User: What is the target, and where does the binder sit?

Advisor: It is a probable nicotinate-nucleotide adenylyltransferase from an Actinomycetes bacterium. The binder, a nanobody, is modelled against a patch of helices, strands and loops that mixes hydrophobic and charged residues.

User: Here are the sequences, numbered sequentially rather than by an antibody scheme.

Target: MHVQVRGHRRRPHARLSVTSRGLLGGTFNPPHVGHLALARAALAGLGLDSVALVPVRTPPHKPLPDDPGPELRLELCRLAVRDEPGIGVLDLEIARPGPSYTVDTLRTLHECDPSDELTFIVGADVAAGLHDWREPREVLRLARLAVVGRGGIGDSQLRERLTDLHDGTRIIFFEMTAIDVSSTLVRERIAAGSGAVGLMPEAVAARVSELDLYRDGDA

Starting nanobody: QVQLQQSGGGLVQAGGSLRLSCAASGRNFSLRNFGWFRQAPGKEREFVGGIIGAVGTITYADSVRGRFTISRDDAKATVYLQMNSLKPEDTAVYYCATRSPWDTDWDYPDNIIWGQGTQVTVSS

Computed backbone of the complex, before any changes:
Amino acid sequence: MHVQVRGHRRRPHARLSVTSRGLLGGTFNPPHVGHLALARAALAGLGLDSVALVPVRTPPHKPLPDDPGPELRLELCRLAVRDEPGIGVLDLEIARPGPSYTVDTLRTLHECDPSDELTFIVGADVAAGLHDWREPREVLRLARLAVVGRGGIGDSQLRERLTDLHDGTRIIFFEMTAIDVSSTLVRERIAAGSGAVGLMPEAVAARVSELDLYRDGDA
Amino acid sequence: QVQLQQSGGGLVQAGGSLRLSCAASGRNFSLRNFGWFRQAPGKEREFVGGIIGAVGTITYADSVRGRFTISRDDAKATVYLQMNSLKPEDTAVYYCATRSPWDTDWDYPDNIIWGQGTQVTVSS
């Protein structure tokens, strides 16, 4: 990654009065346009100062298919966001050993800067399992949970299922135009030789091709 | 607030070596992004190299690649710049800089915390 000082630029959302930080956790195997669309929607829709992709080292619940390794997934994340104002990458989960639990990440970030307001961004399917997370009440004490919903009865049912975990202010819902891309789809397209043009940011696609990633996968 | 205290530097003959140190105060040193920059007389401050995040991914400007090495010691909360094979054009004031882990793009000057600067002079 090249870090360049260009000088003379201001961040586009400096008008916010509080440093409000979003986290988008995931495996990013690979990162794709759906991840960026979600990060952008959260950045704008929730009024955040920044959003960071937070790649896991080891997901707590299942092994990663066709994994090029946490260091490569981190590199791909950095390539994905290099031209994205307000969107970055945090590597703290990759740097620590063992399964990646969200409560540990939030605790570490809270200790780093207690004045930051943290928002953890998830899809509805991931949020539906919140009771099974490690220390889910502590997660909600350390951060808001922002759930990307599609509106309607599904969001209302999920909100009702989670009622015992929050005080009415810690789980919020927001909407975005659906992007029908997943890392599984990307890997399947590459393995089948069908190409994945337009499913990954250009820099990610170029690096995946250069390293011949995901070509032999069972995905 | 994080403060940076630099040490090292000085006068050296071309082909020589120096090591600069940058000690950081504050919590969670290893999460932060650090950069080394330099400013020659009459020139703009330019990036030399950086060490990013807790993994410690290192990058270098092309002009110093292979000659300079960045490292850090988390226990001492210190980042180092080892400069070898020094040339007269490396003469500059060298600055360490840090940003929060959220801010990896050095193009945004808000929230960059700078060290006080250390003169390096390479004589021919």
């Amino acid at each position: 990654m090249h870090v360049q000082v260009r000088g003379h630029r201001r961040r586009p959302h400096a008008r916010l009065s509080v440093t409000s930080r979003g986290l988008l956790g995931g495996t990013f195997n690979p990162p794709h346009v759906g991840h960026l669309a979600l990060a952008r929607a959260a950045l704008a829709g929730l009024g955040l100062d920044s959003v960071a992709l937070v790649p896991v080292r080891t997901p707590p619940h299942k092994p990663l298919p066709d994994d090029p390794g946490p260091e490569l997934r981190l590199e791909l994340c950095r390539l994905a966001v290099r031209d994205e104002p307000g969107i970055g990458v945090l590597d703290l989960e990759i740097a620590r050993p063992g399964p990646s639990y969200t409560v540990d990440t939030l605790r570490t970030l809270h200790e780093c800067d207690p004045s930051d307001e943290l928002t953890f961004i998830v899809g509805a399917d991931v949020a539906a399992g919140l009771h099974d997370w490690r220390e889910p009440r502590e997660v909600l004490r350390l951060a808001r949970l922002a759930v990307v919903g599609r509106g309607g009865i599904g969001d209302s049912q999920l909100r009702e299922r989670l009622t015992d975990l929050h005080d009415g202010t810690r789980i919020i819902f927001f909407e975005m135009t659906a992007i029908d891309v997943s890392s599984t789809l990307v890997r399947e397209r590459i393995a089948a030789g069908s190409g994945a043009v337009g499913l990954m940011p250009e820099a990610v696609a170029a690096r995946v091709s250069e390293l011949d990633l995901y070509r032999d996968g069972d995905a | 607030q994080v403060q940076l205290q630099q040490s090292g530097g000085g006068l050296v003959q071309a082909g020589g070596s120096l090591r600069l140190s940058c000690a950081a105060s504050g919590r969670n040193f290893s999460l932060r992004n650090f950069g080394w920059f330099r400013q020659a007389p009459g020139k703009e401050r330019e990036f030399v190299g950086g060490i990013i995040g807790a993994v410690g991914t290192i990058t270098y400007a092309d002009s110093v690649r292979g000659r300079f090495t960045i490292s850090r010691d988390d226990a001492k909360a210190t980042v180092y710049l080892q400069m070898n094979s020094l040339k007269p054009e490396d003469t500059a004031v060298y600055y360490c800089a840090t940003r929060s882990p959220w801010d990896t793009d050095w193009d945004y000057p808000d929230n960059i915390i700078w060290g006080q600067g250390t003169q390096v002079t390479v004589s021919s």

What holds them together?

Advisor: In the binder's CDR3, W102 nestles among target residues including L23, L90, L109 and L118. In CDR2, V55 lies against target L74, D91, I94 and A95, while T57 hydrogen-bonds to target R78. All structures and binding outcomes here are computed, not measured.

User: Is the binder variant with Y to W at position 108 an upgrade or a downgrade?

Advisor: Neither; it is predicted to be a sideways move. In CDR3, Y108 rests against target R9 and R11, whereas the larger tryptophan finds no lasting partner and the pose shifts. Y108 stays.

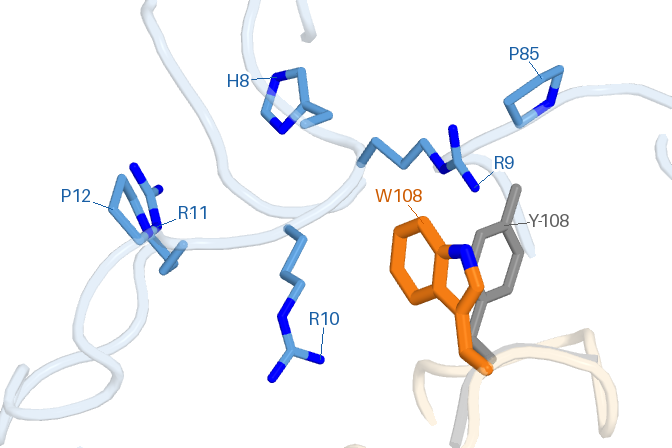
Y to W at position 108 near target R9 and R11, with the old side chain gray, the new one orange and target residues blue. Only one of the repeated predictions is pictured each time, with dashes for its possible hydrogen bonds; the description keeps to bonds found in a majority of the models.

User: True or false: with P to Q at position 101, the nanobody binds less well.

Advisor: True, predicted binding is far weaker. This CDR3 proline touches target C112, and with glutamine no reliable pose emerges. Proline's rigidity may support the loop in this design, so it stays.

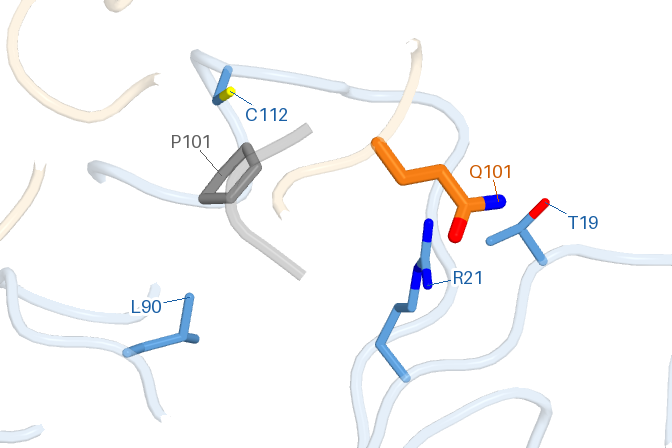
P to Q at position 101, overlaid on the earlier pose near target L90 and C112.

User: Suppose A to R at position 54 is introduced. What happens?

Advisor: Binding is expected to weaken. This CDR2 residue keeps its backbone hydrogen bond to target D91 and now reaches target A95. However, the pose shifts, and binder V55 trades packing against target D91 for a backbone bond to target R78. A54 stays.

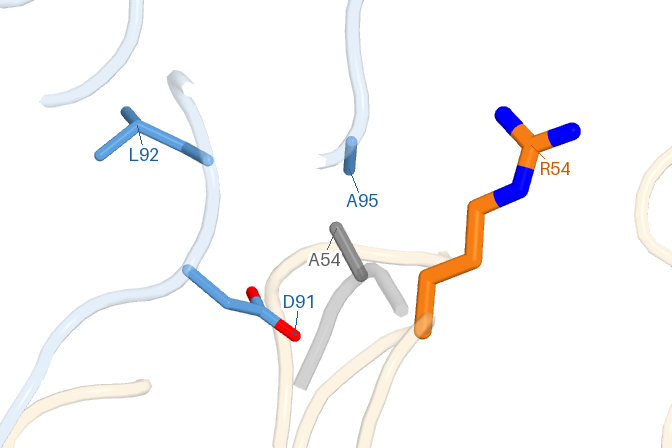
A to R at position 54, beside target D91 and A95.

User: Is R to L at position 99, with P to R at position 101, an upgrade or a downgrade?

Advisor: A large predicted downgrade. In CDR3, R99 has no stable target partner and P101 meets target C112. The variant cannot be placed reliably, and neither change can be blamed alone. Both are dropped.

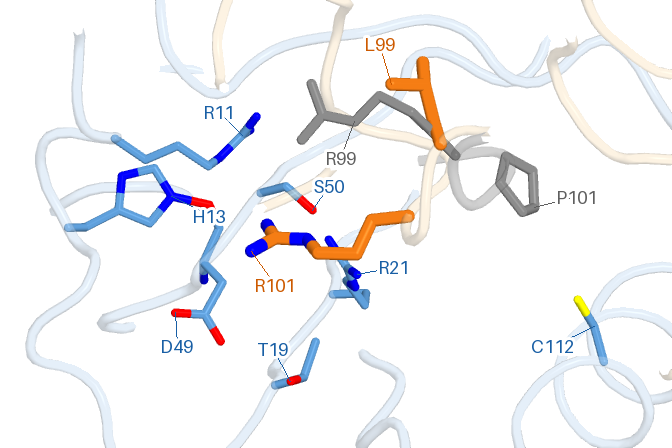
R to L at position 99 and P to R at position 101, overlaid on the earlier pose near target R21 and C112.

User: True or false: D to E at position 107 weakens binding.

Advisor: False; modelled binding is about equal. The CDR3 aspartate only grazes target Q4 and R6, so little seems lost when the pose shifts and glutamate makes no lasting contact. D107 stays.

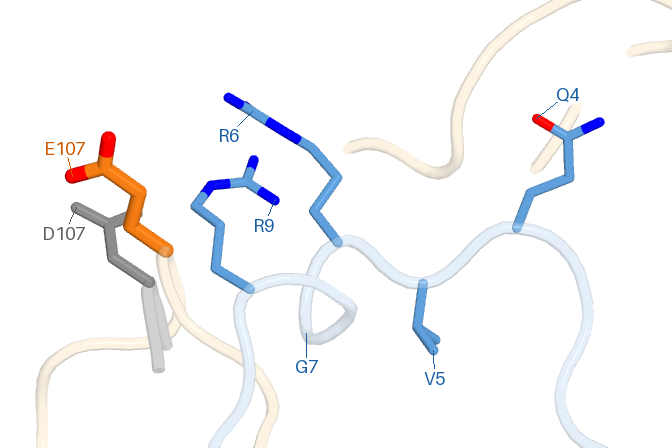
D to E at position 107, near target Q4 and R6.

User: Suppose I to Y at position 52 and D to N at position 105 come together. What follows?

Advisor: Binding is predicted to improve, making this the best design so far. In CDR2, tyrosine brushes target R78 and D91 much as isoleucine does. In CDR3, the previously unengaged position 105 now hydrogen-bonds to the backbone of target R82, and Y108 meets target P85. The pair wins despite lost contacts, including binder D103's salt bridge to target R21 and binder P101's packing against target C112.

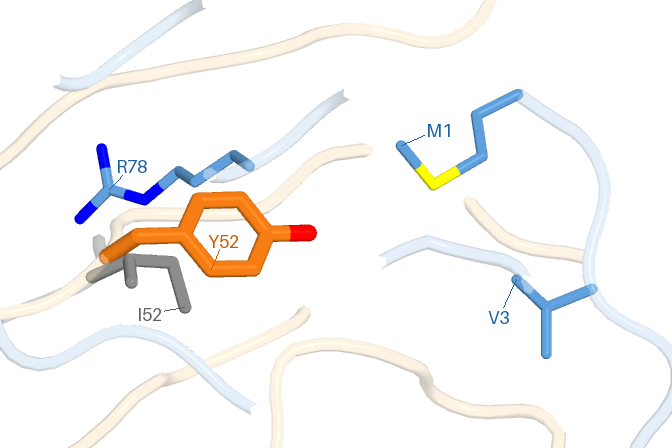
I to Y at position 52, near target R78.

User: From there, is Y to T at position 52 a step up or down?

Advisor: A predicted step down, so Y52 stays. Both side chains only skim target R78 and D91, and the contacts do not explain the difference.

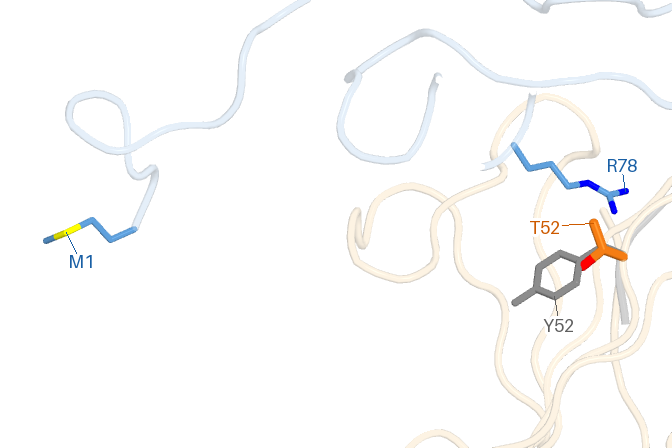
Y to T at position 52, near target R78.

User: True or false: P to Q at position 101, made in the best design so far, weakens binding.

Advisor: False; predicted binding now improves, and Q101 is kept. Proline here only grazes target V89 and L90. Glutamine settles against that leucine, and binder T104 gains a hydrogen bond to the backbone of target V89. The changes at binder positions 52 and 105 apparently alter what this loop can accept.

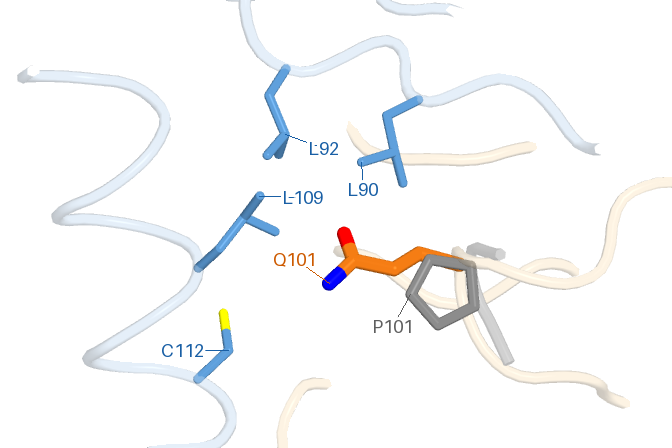
P to Q at position 101, near target L90 and L92.

User: What would T to W at position 57 do?

Advisor: It would probably weaken binding greatly, as modelled. Threonine hydrogen-bonds to target R78, while the variant has no dependable pose. Tryptophan lacks the hydroxyl and may be too bulky. T57 stays.

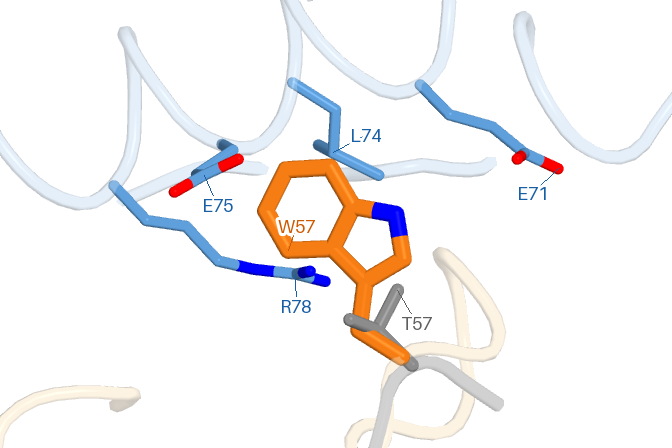
T to W at position 57, overlaid on the earlier pose near target L74 and R78.

User: Is T to H at position 57, with D to E at position 110, an upgrade or a downgrade?

Advisor: A predicted downgrade, so neither is kept. Histidine loses the hydrogen bond to target R78, and binder T104 loses its bond to target V89. Position 110, in CDR3, has no steady contact either way, which makes histidine the likelier cause without proving it.

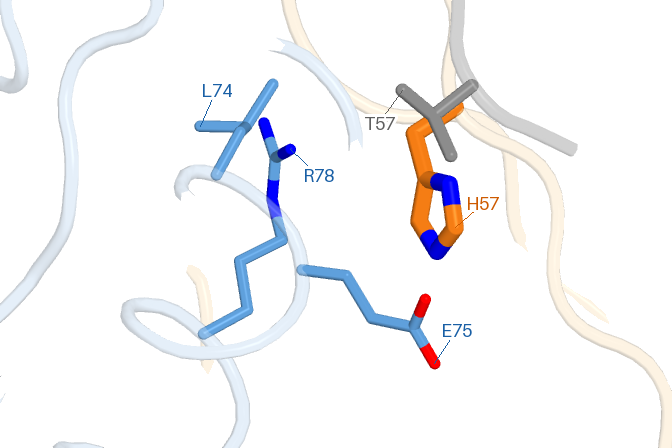
T to H at position 57, near target R78.

User: True or false: G to R at position 53 costs binding.

Advisor: True, and the predicted cost is large. This CDR2 glycine lightly touches target D91, and arginine leaves no trustworthy pose. The loop may need glycine's smallness or flexibility, so G53 stays.

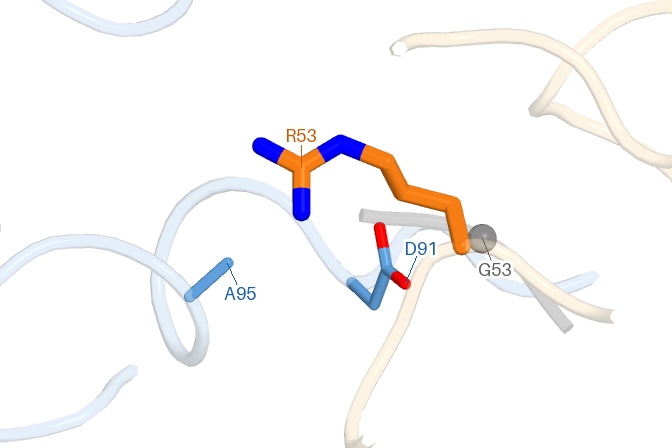
G to R at position 53, near target D91 and A95.

User: Suppose the binder has V to L at position 55. What happens?

Advisor: Little change in binding is expected. Leucine keeps the backbone bond to target D91 and contact with target A95, but loses valine's other packing. Binder D107 also comes near the like-charged target D83. V55 stays.

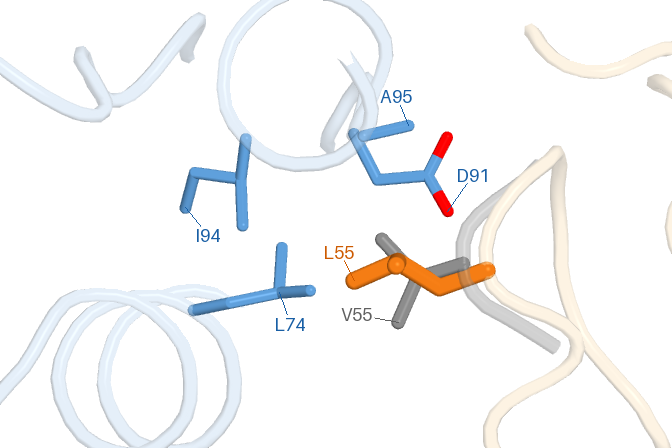
V to L at position 55, among target L74, D91, I94 and A95.

User: Is L to F at position 31 an upgrade or a downgrade?

Advisor: A predicted upgrade, and F31 is carried forward. By now this CDR1 leucine only brushes target C112. Phenylalanine lies against both target T108 and C112, its larger ring plausibly filling the gap.

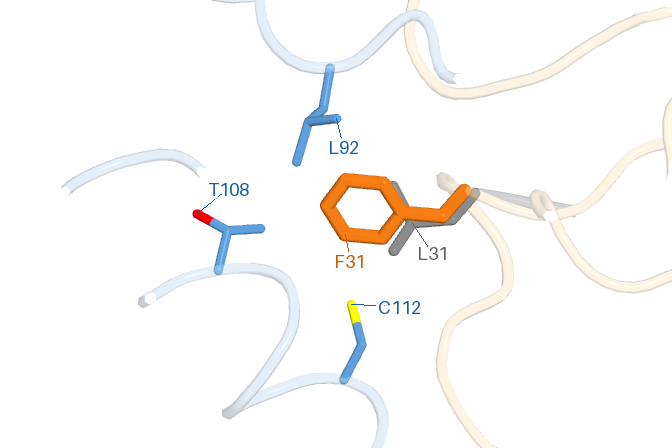
L to F at position 31, near target T108 and C112.

User: True or false: with Y to K at position 52, binding falls below the best design so far.

Advisor: True, far below in the prediction. Tyrosine now rests against target R78, while lysine yields no reliable pose. A ring can suit arginine's flat charged group, whereas another positive charge may repel it. Y52 stays.

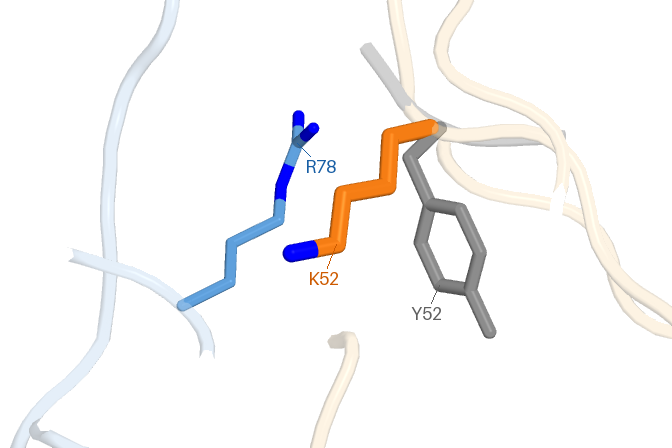
Y to K at position 52, overlaid on the earlier pose near target R78.

User: What would N to D at position 105 do?

Advisor: Predicted binding drops sharply, so N105 stays. This reversal removes the packing and backbone hydrogen bond at target R82, plus binder T104's bond to target V89. It isolates asparagine's value in this design, probably because its amide can donate a hydrogen bond and aspartate's carboxylate cannot.

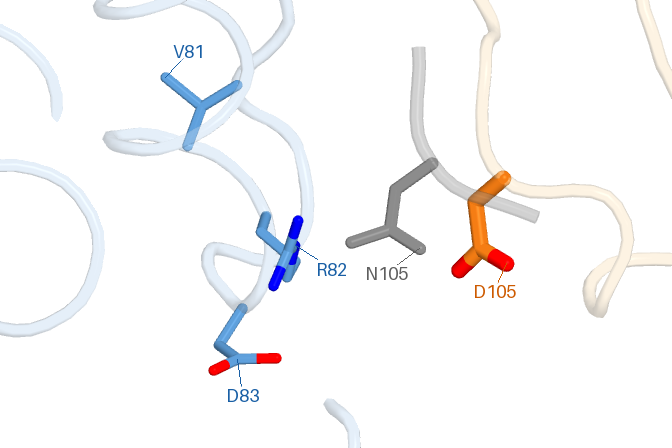
N to D at position 105, near target R82 and D83.

User: Is V to E at position 55 a step up or down?

Advisor: A large predicted step down, so V55 stays. Valine fits against target L74, D91, I94 and A95, whereas the variant cannot be placed with confidence. Glutamate would put a negative charge in a largely hydrophobic patch beside an aspartate, a likely mismatch.

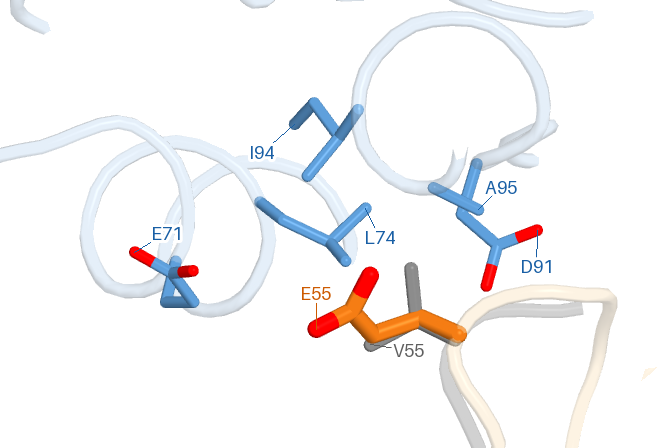
V to E at position 55, overlaid on the earlier pose near target L74, D91 and I94.

User: Which design is best overall?

Advisor: The one combining F31, Y52, Q101 and N105, predicted to bind far better than the start, with a confidently modelled interface.

Final nanobody: QVQLQQSGGGLVQAGGSLRLSCAASGRNFSFRNFGWFRQAPGKEREFVGGIYGAVGTITYADSVRGRFTISRDDAKATVYLQMNSLKPEDTAVYYCATRSQWDTNWDYPDNIIWGQGTQVTVSS

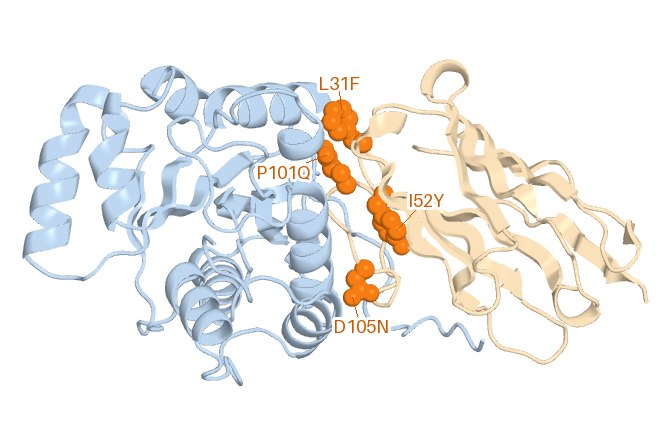
The final complex, with the target pale blue, the binder pale orange and side chains that differ from the start as orange spheres.

User: What does this target want from a binder?

Advisor: The predictions favor aromatic rings at binder position 31, against target T108 and C112, and at 52, against target R78. They also favor a compact CDR2, with G53, A54, a hydrophobic valine or leucine at 55, and T57's hydroxyl for target R78.

In CDR3, W102 occupies the leucine-rich patch, though no variant tests it. Binder T104, N105 and Y108 hydrogen-bond to the target backbone, and Q101 is favored only once Y52 and N105 are present.

The predictions disfavor acidic side chains at binder positions 55 and 105, lysine or threonine at 52, arginine at 53 or 54, and bulky rings at 57.